# Nanobody designs against bacterial large ribosomal subunit protein uL18

Target uL18: MKRAQRQARIRGKISGTGQRPRLSVFRSGKHIFAQLINDEKGETLISGSDYDLKKGTKVERAGEVGEKLAASALKKKIKKAVFDRGGFRYHGRIKALAEGARKGGLEF

Starting nanobody, numbered sequentially along the chain: QVQLQESGGGLVQAGGSLRLSCAKSGRKLILLRMGWFRQAPGKEREFVAAIQLFDGSTNYADSVKGRFTILRDKGMNTAYLQMNSLEPEDTAVYYCAANEQFSNDNTGFRFWGQGTQVTVSS

Co-folded model of the target and the binder:
């Protein structure tokens, strides 16, 4: 099978705009990070992580990251996003971040 | 567009050392992971090393463990590859790569530099 054919069968990509950015999530064993990305401009609009958060479980801190990210987004008049879990399963810290973001007012 | 620029390549004798650098420039997209790949003539590109930019965790190909060290700066804009105890088999074009997201893809990297030549003589 040619490489070009295999690449064309890659799943459709989620894409964000300035008004509806892509909420991109990245999780390591120890930390979680999220960004709101305008793919049209190739720019991060807002980001957040649990790097400096010391209290609570990893899941609780992920929820806090989501909530703070959403609060920052609303300050910039960003109310909507497209969620991109990046191949992570929707549970645990990924789910907690997403629910925190919704609690903070971000729609997706 | 995000741009990656490698530097530090060159000619070195076996047993010697080199330090490669990869600098991100261009748009303000935050990168989370940077890595190094290499390609010798007639071979497929192979993974060398990667680092998570915000917590410093690393992983290495077996062929370079103990000899190569990947490092990052705290500004999340530069990664380094310290290469010690170089062997002729390390001769290749070394490519910097990066992404802003975790991927289950075998490469996992969306952005690539143009490469820098490393040549290790006997």

All structures and binding outcomes here were computed from models of the complex, not measured.

## Design 1

Glutamine 52 was mutated to aspartate and arginine 110 to tryptophan. Gln52 in CDR2 had grazed target Phe26, and Arg110 in CDR3 had sat near the like-charged target Arg22. The pair was predicted to be harmless, and the starting sequence remained the working design. In a shifted pose, Asp52 lay against target Phe26 and Trp110 against target Arg11, so removing the charge clash brought no net gain in this combination.

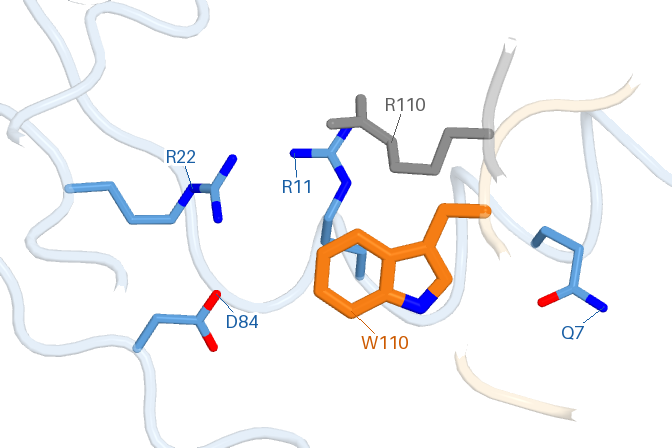
Arginine 110 to tryptophan with target Arg11 and Arg22; close-ups show old side chains gray, new ones orange and target residues blue. Only one of the repeated predictions is pictured each time, with dashes for its possible hydrogen bonds; the discussion ignores those that don't recur across predictions.

## Design 2

Four mutations came together: leucine 29 to valine, aspartate 55 to methionine, asparagine 104 to valine and glycine 108 to aspartate. Leu29 in CDR1 had rested on target Ile37 and Gly42, Asp55 had brushed target Ser28, and the others had no lasting contact. Predicted affinity was lower, and the set was dropped. The complex could not be modeled reliably. Valine's shorter reach may have mattered, but its effect was not isolated.

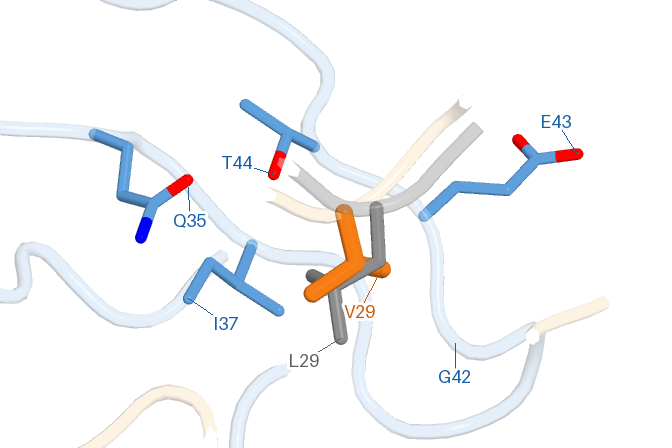
Leucine 29 to valine with target Ile37 and Gly42.

## Design 3

Phenylalanine 54, which lay against target His31 and Phe33, was mutated to leucine, and serine 103, which had no stable contact, to asparagine. This was a poorer predicted binder and was set aside. Its placement was uncertain, though losing an aromatic ring beside two target rings was a plausible cost.

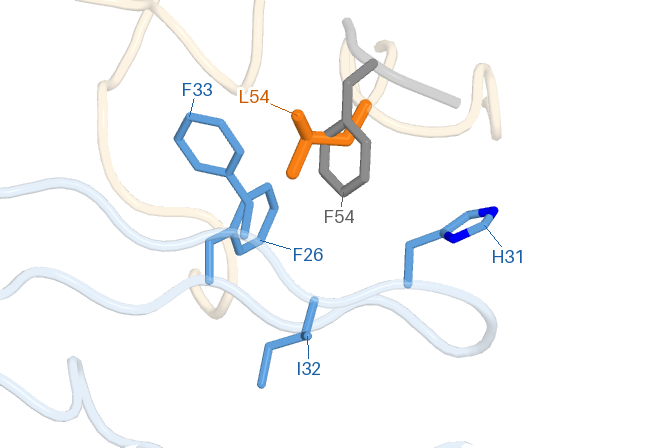
Phenylalanine 54 to leucine, overlaid on the earlier pose, with target His31 and Phe33.

## Design 4

The mutations were lysine 28 to arginine, leucine 29 to valine, leucine 32 to lysine and aspartate 55 to asparagine. Lys28 had hydrogen-bonded to target Thr44, backbone to backbone. Leu29 had touched target Ile37 and Gly42, Leu32 target Phe26 and Phe33, and Asp55, lightly, target Ser28.

The combination was computed to be unfavorable and was discarded. No dependable pose emerged. A charged lysine may have suited the two phenylalanines poorly, although any of the four mutations could have contributed.

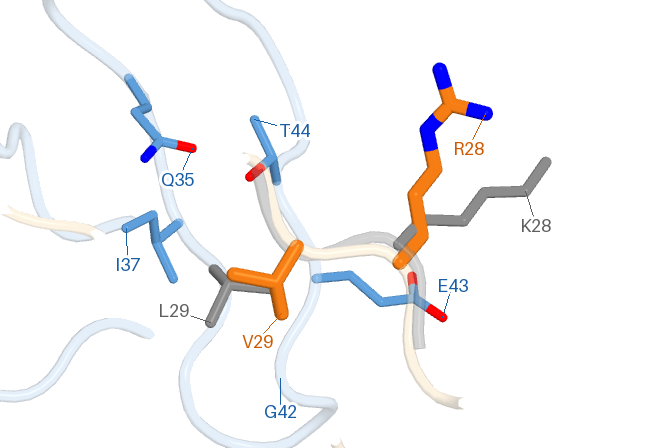
Leucine 29 to valine and lysine 28 to arginine, overlaid on the earlier pose, with target Ile37, Gly42 and Thr44.

## Design 5

Leucine 32 was mutated to isoleucine and glutamine 101 to arginine. Leu32 had sat on target Phe26 and Phe33, while Gln101 had hydrogen-bonded to target Ser24 and Asp84. Predicted affinity was higher, and this became the working design.

Ile32 kept both hydrophobic contacts. Arg101 formed a salt bridge with target Asp84, which probably outweighed its nearness to the positive target Arg22, though the two mutations were not separated.

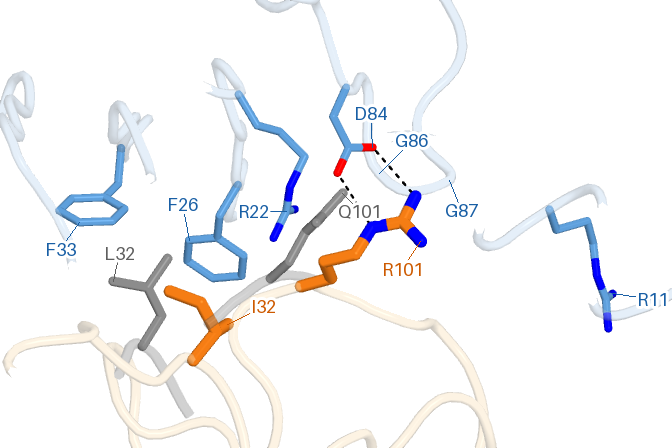
Glutamine 101 to arginine and leucine 32 to isoleucine with target Arg22, Phe26, Phe33 and Asp84.

## Design 6

Phenylalanine 102, which leaned on target Phe26 and Phe88, was mutated to histidine. The mutation was predicted to be helpful and joined the working design. His102 touched the same two rings, so the contacts did not explain the gain.

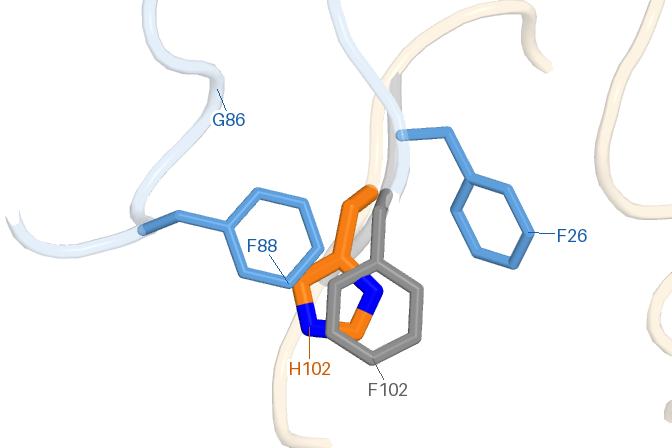
Phenylalanine 102 to histidine with target Phe26 and Phe88.

## Design 7

Isoleucine 32, on target Phe26 and Phe33, was mutated to methionine, and phenylalanine 111, without a stable contact, to tyrosine. The result was a much poorer predicted binder and was dropped. Met32 kept both partners, Tyr111 found none, and binder Glu100 newly touched target Ile37. Nothing in these contacts accounted for so large a loss.

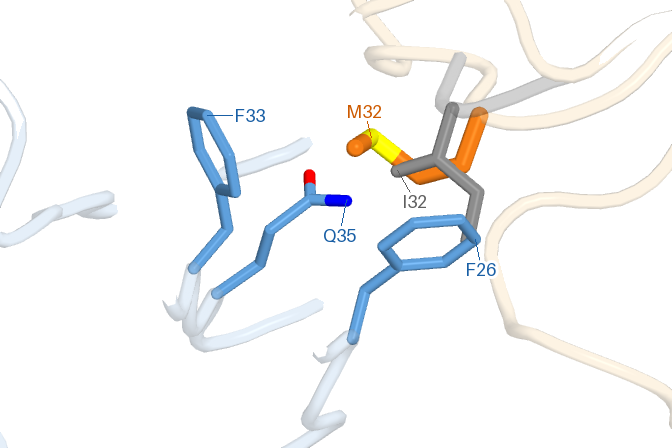
Isoleucine 32 to methionine with target Phe26 and Phe33.

## Design 8

Glutamate 100, which formed a salt bridge with target Arg22, was mutated to threonine. This was predicted to be harmful, so Glu100 stayed. Thr100 hydrogen-bonded to target Arg22, made a backbone hydrogen bond to target Ser24 and touched target Ile37. Binder His102 also gained a backbone bond with target Gly87. In this setting, the additions apparently did not repay the lost charge pair.

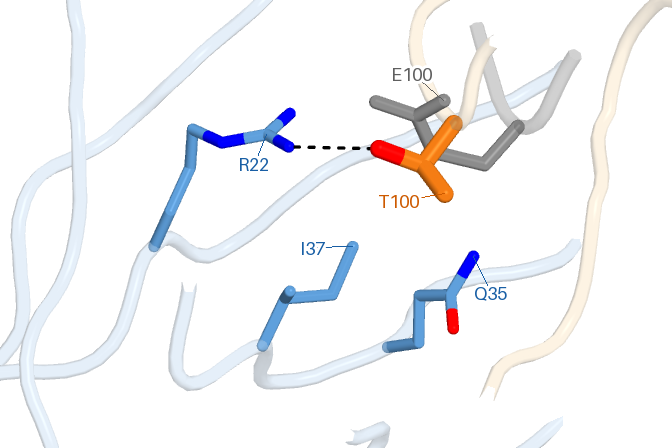
Glutamate 100 to threonine with target Arg22 and Ile37.

## Design 9

Isoleucine 30 was mutated to proline and asparagine 104 to threonine. Ile30 had nestled against target Phe33 and Thr44, with backbone hydrogen bonds to target Gln35 and Thr44, whereas Asn104 had only grazed target Gly87. Predicted affinity was far lower, and neither mutation was kept.

The binder had no trustworthy placement. Proline lacks a backbone NH and restricts the chain's shape, making disruption of those hydrogen bonds the likelier cause.

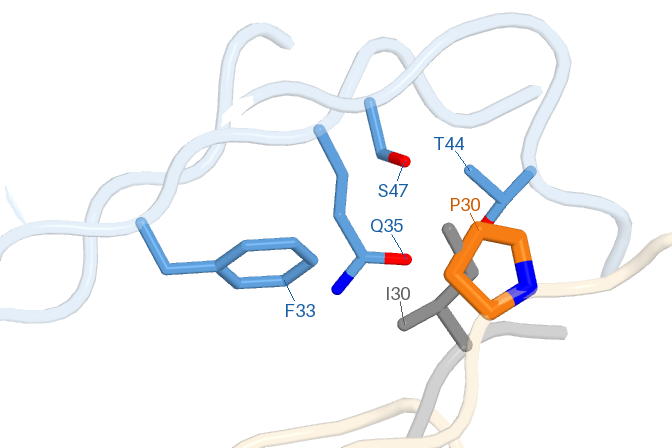
Isoleucine 30 to proline with target Phe33, Gln35 and Thr44.

## Design 10

Arginine 27, in light contact with target Lys41 and Gly42, was mutated to glutamate. The charge reversal was computed to be unfavorable and was discarded. Glu27 held no lasting contact, perhaps because it was shorter or was repelled by the nearby target Glu43.

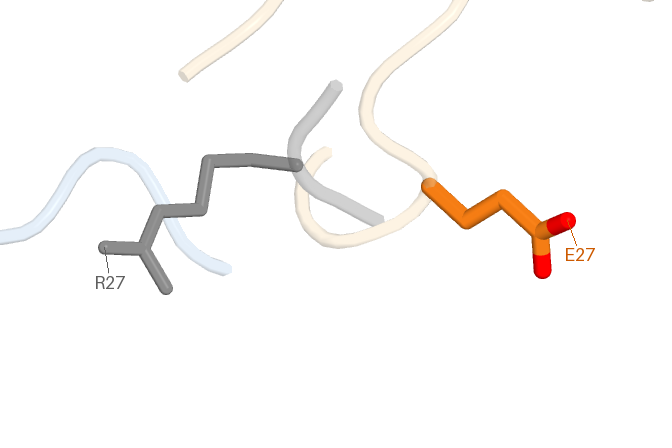
Arginine 27 to glutamate, with the old binder overlaid on the new pose and no target residue close enough to draw.

## Design 11

Leucine 29 was mutated to isoleucine and phenylalanine 54 to tyrosine. Leu29 had covered target Ile37, Gly42 and Glu43, and Phe54 now lay on target Phe26 and Phe33. Together they were predicted to be very harmful, and the working design stood.

The modeled pose was unreliable. Branching near the backbone at position 29, as with valine earlier, or a hydroxyl among the target's rings could have been responsible.

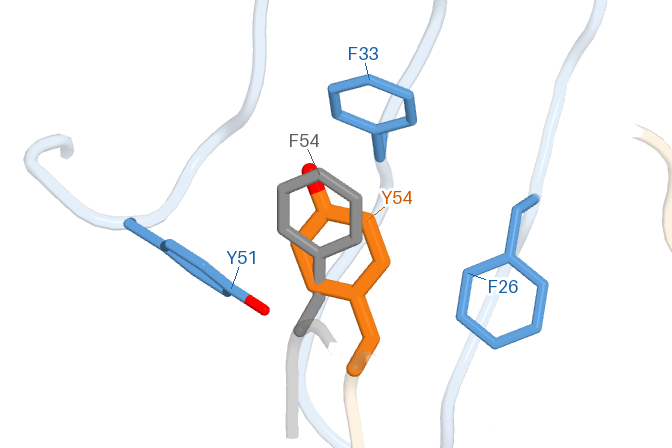
Phenylalanine 54 to tyrosine with target Phe26 and Phe33.

## Design 12

The mutations were isoleucine 32 to methionine, asparagine 99 to threonine, glutamate 100 to threonine and glycine 108 to methionine. Ile32 had touched target Phe26 and Phe33, Glu100 had paired with target Arg22, and the other two had no stable partners. This was a better predicted binder and became the working design.

The pose shifted. Met32 touched only target Phe26, Thr100 hydrogen-bonded to target Arg22 and met target Ile37, Met108 grazed target Gly12, and Thr99 stayed free. Binder Arg101 gained a hydrogen bond to the target's Ile14 backbone and lay against its Arg22, while binder Phe111 reached target Gly42. Binder Leu29 left target Ile37, Asp55 left target Ser28, and Arg110 escaped the repulsion of target Arg22.

Met32 and Thr100 had each appeared in poorer predicted binders, so their value probably depended on the accompanying mutations and the new pose.

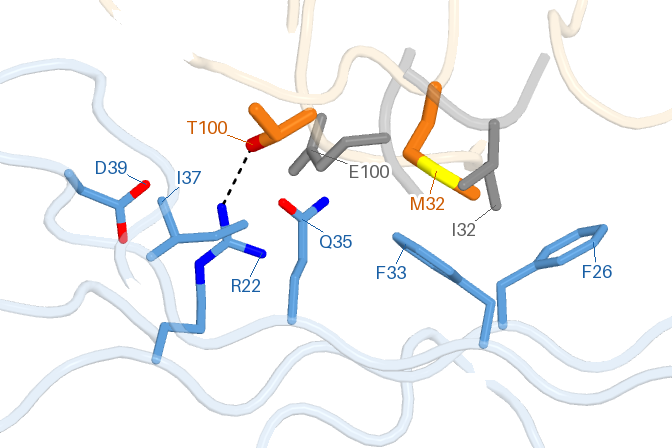
Glutamate 100 to threonine and isoleucine 32 to methionine with target Arg22, Phe26, Phe33 and Ile37.

## Design 13

Phenylalanine 111, now resting on target Gly42, was mutated to tyrosine. The mutation was computed to be favorable and entered the working design. Tyr111 stayed on target Gly42, and binder Met32 regained target Phe33. Unlike in design 7, the tyrosine had a surface to lie on, which may explain the difference.

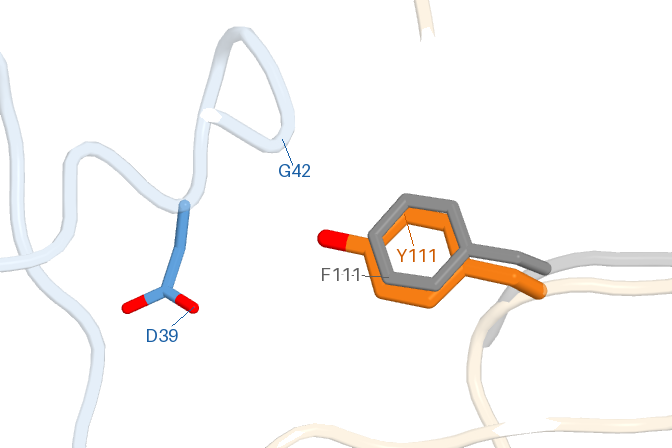
Phenylalanine 111 to tyrosine with target Asp39 and Gly42.

## Design 14

Tyrosine 111, on target Gly42, was mutated to isoleucine. Predicted affinity was lower, so the tyrosine was retained. Ile111 made no lasting contact, and binder Arg110 lost a hydrogen bond to the backbone of target Asp39. A flat ring probably reached and covered the glycine's exposed backbone better than a short, branched side chain.

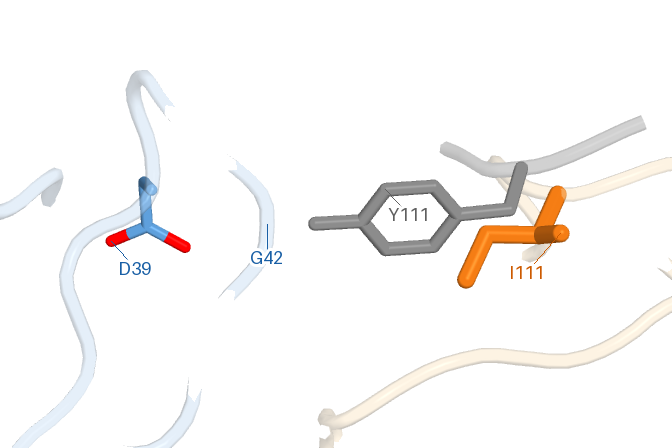
Tyrosine 111 to isoleucine with target Asp39 and Gly42.

## Design 15

Threonine 100, which hydrogen-bonded to target Arg22 and touched target Ile37, was mutated to glutamine. This was computed to be strongly unfavorable and was dropped. No reliable complex was obtained. Glutamine may have been too long for the shifted pose, without the charge that had let glutamate pair with target Arg22.

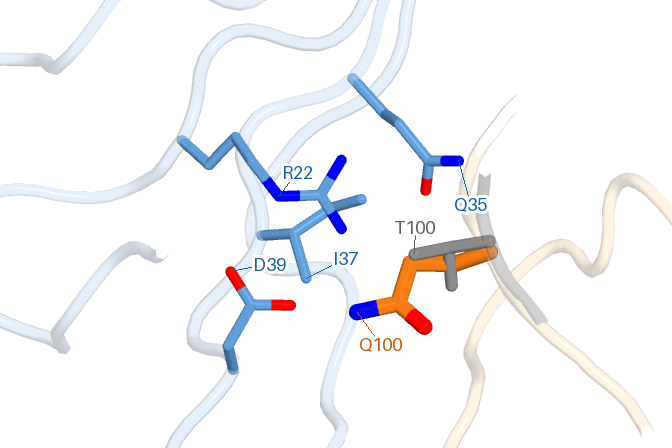
Threonine 100 to glutamine, overlaid on the earlier pose, with target Arg22 and Ile37.

## Design 16

Histidine 102, against target Phe26 and Phe88, was mutated to threonine. The mutation was predicted to be harmless, but without a gain His102 stayed. Thr102 kept target Phe26 and traded Phe88 for a hydrogen bond to the target's Val25 backbone. Binder Gln52 and Asp55 also met target Phe26, while binder Arg27 and Tyr111 lost their packing on target Glu43 and Gly42, respectively. Gains and losses seemed to balance.

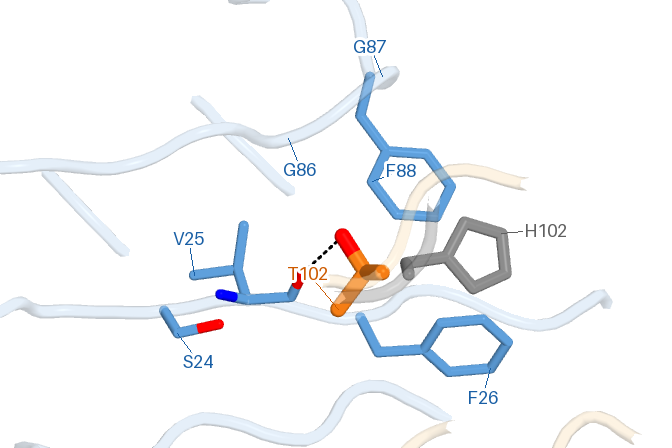
Histidine 102 to threonine with target Val25, Phe26 and Phe88.

## Design 17

Methionine 32 was mutated to serine and threonine 100 to isoleucine. Met32 had covered target Phe26 and Phe33, and Thr100 had engaged target Arg22 and Ile37. Predicted affinity was much lower, and the pair was discarded. The pose was uncertain. Serine offered little hydrophobic surface and isoleucine no hydroxyl for target Arg22, so either could have caused the loss.

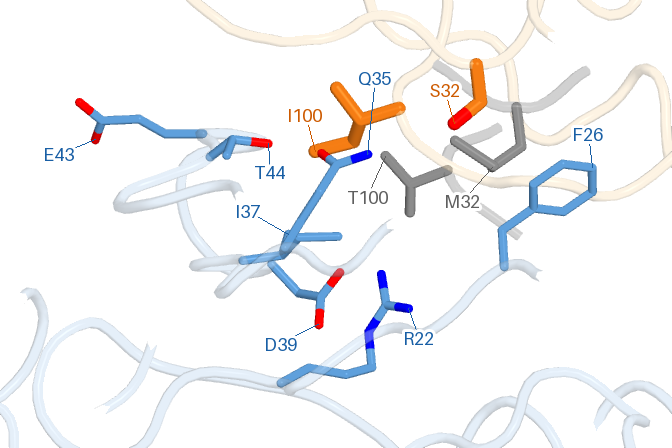
Threonine 100 to isoleucine and methionine 32 to serine with target Arg22, Phe26, Phe33 and Ile37.

## What the predictions favored

Design 13 was the best overall, a far better predicted binder than the start, with a confidently modeled interface. It carried Met32, Thr99, Thr100, Arg101, His102, Met108 and Tyr111.

Final sequence: QVQLQESGGGLVQAGGSLRLSCAKSGRKLILMRMGWFRQAPGKEREFVAAIQLFDGSTNYADSVKGRFTILRDKGMNTAYLQMNSLEPEDTAVYYCAATTRHSNDNTMFRYWGQGTQVTVSS

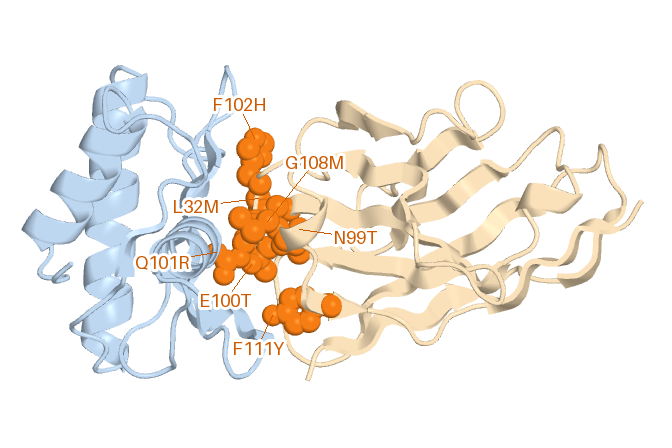
The final complex, with the target pale blue, the binder pale orange and side chains differing from the start as orange spheres.

The predictions favored hydrophobic binder residues, Met32 and Phe54, over target Phe26 and Phe33. In CDR1, the backbones of Lys28 and Ile30 bonded to target Thr44, with Ile30 also holding target Gln35. Leu29 lay alongside, and Arg27 paired with target Glu43.

In CDR3, they favored Arg101 for target Asp84 and, in the final pose, a compact hydrogen-bonding Thr100 between target Arg22 and Ile37. Position 102 suited histidine or threonine beside target Phe26, and position 111 an aromatic ring, preferably tyrosine, over target Gly42.

Single mutations argued against glutamate at 27, glutamine at 100 and isoleucine at 111. Proline at 30, lysine or serine at 32, isoleucine at 100 and replacements of Leu29 or Phe54 also looked worth avoiding, though each was tried only alongside other mutations.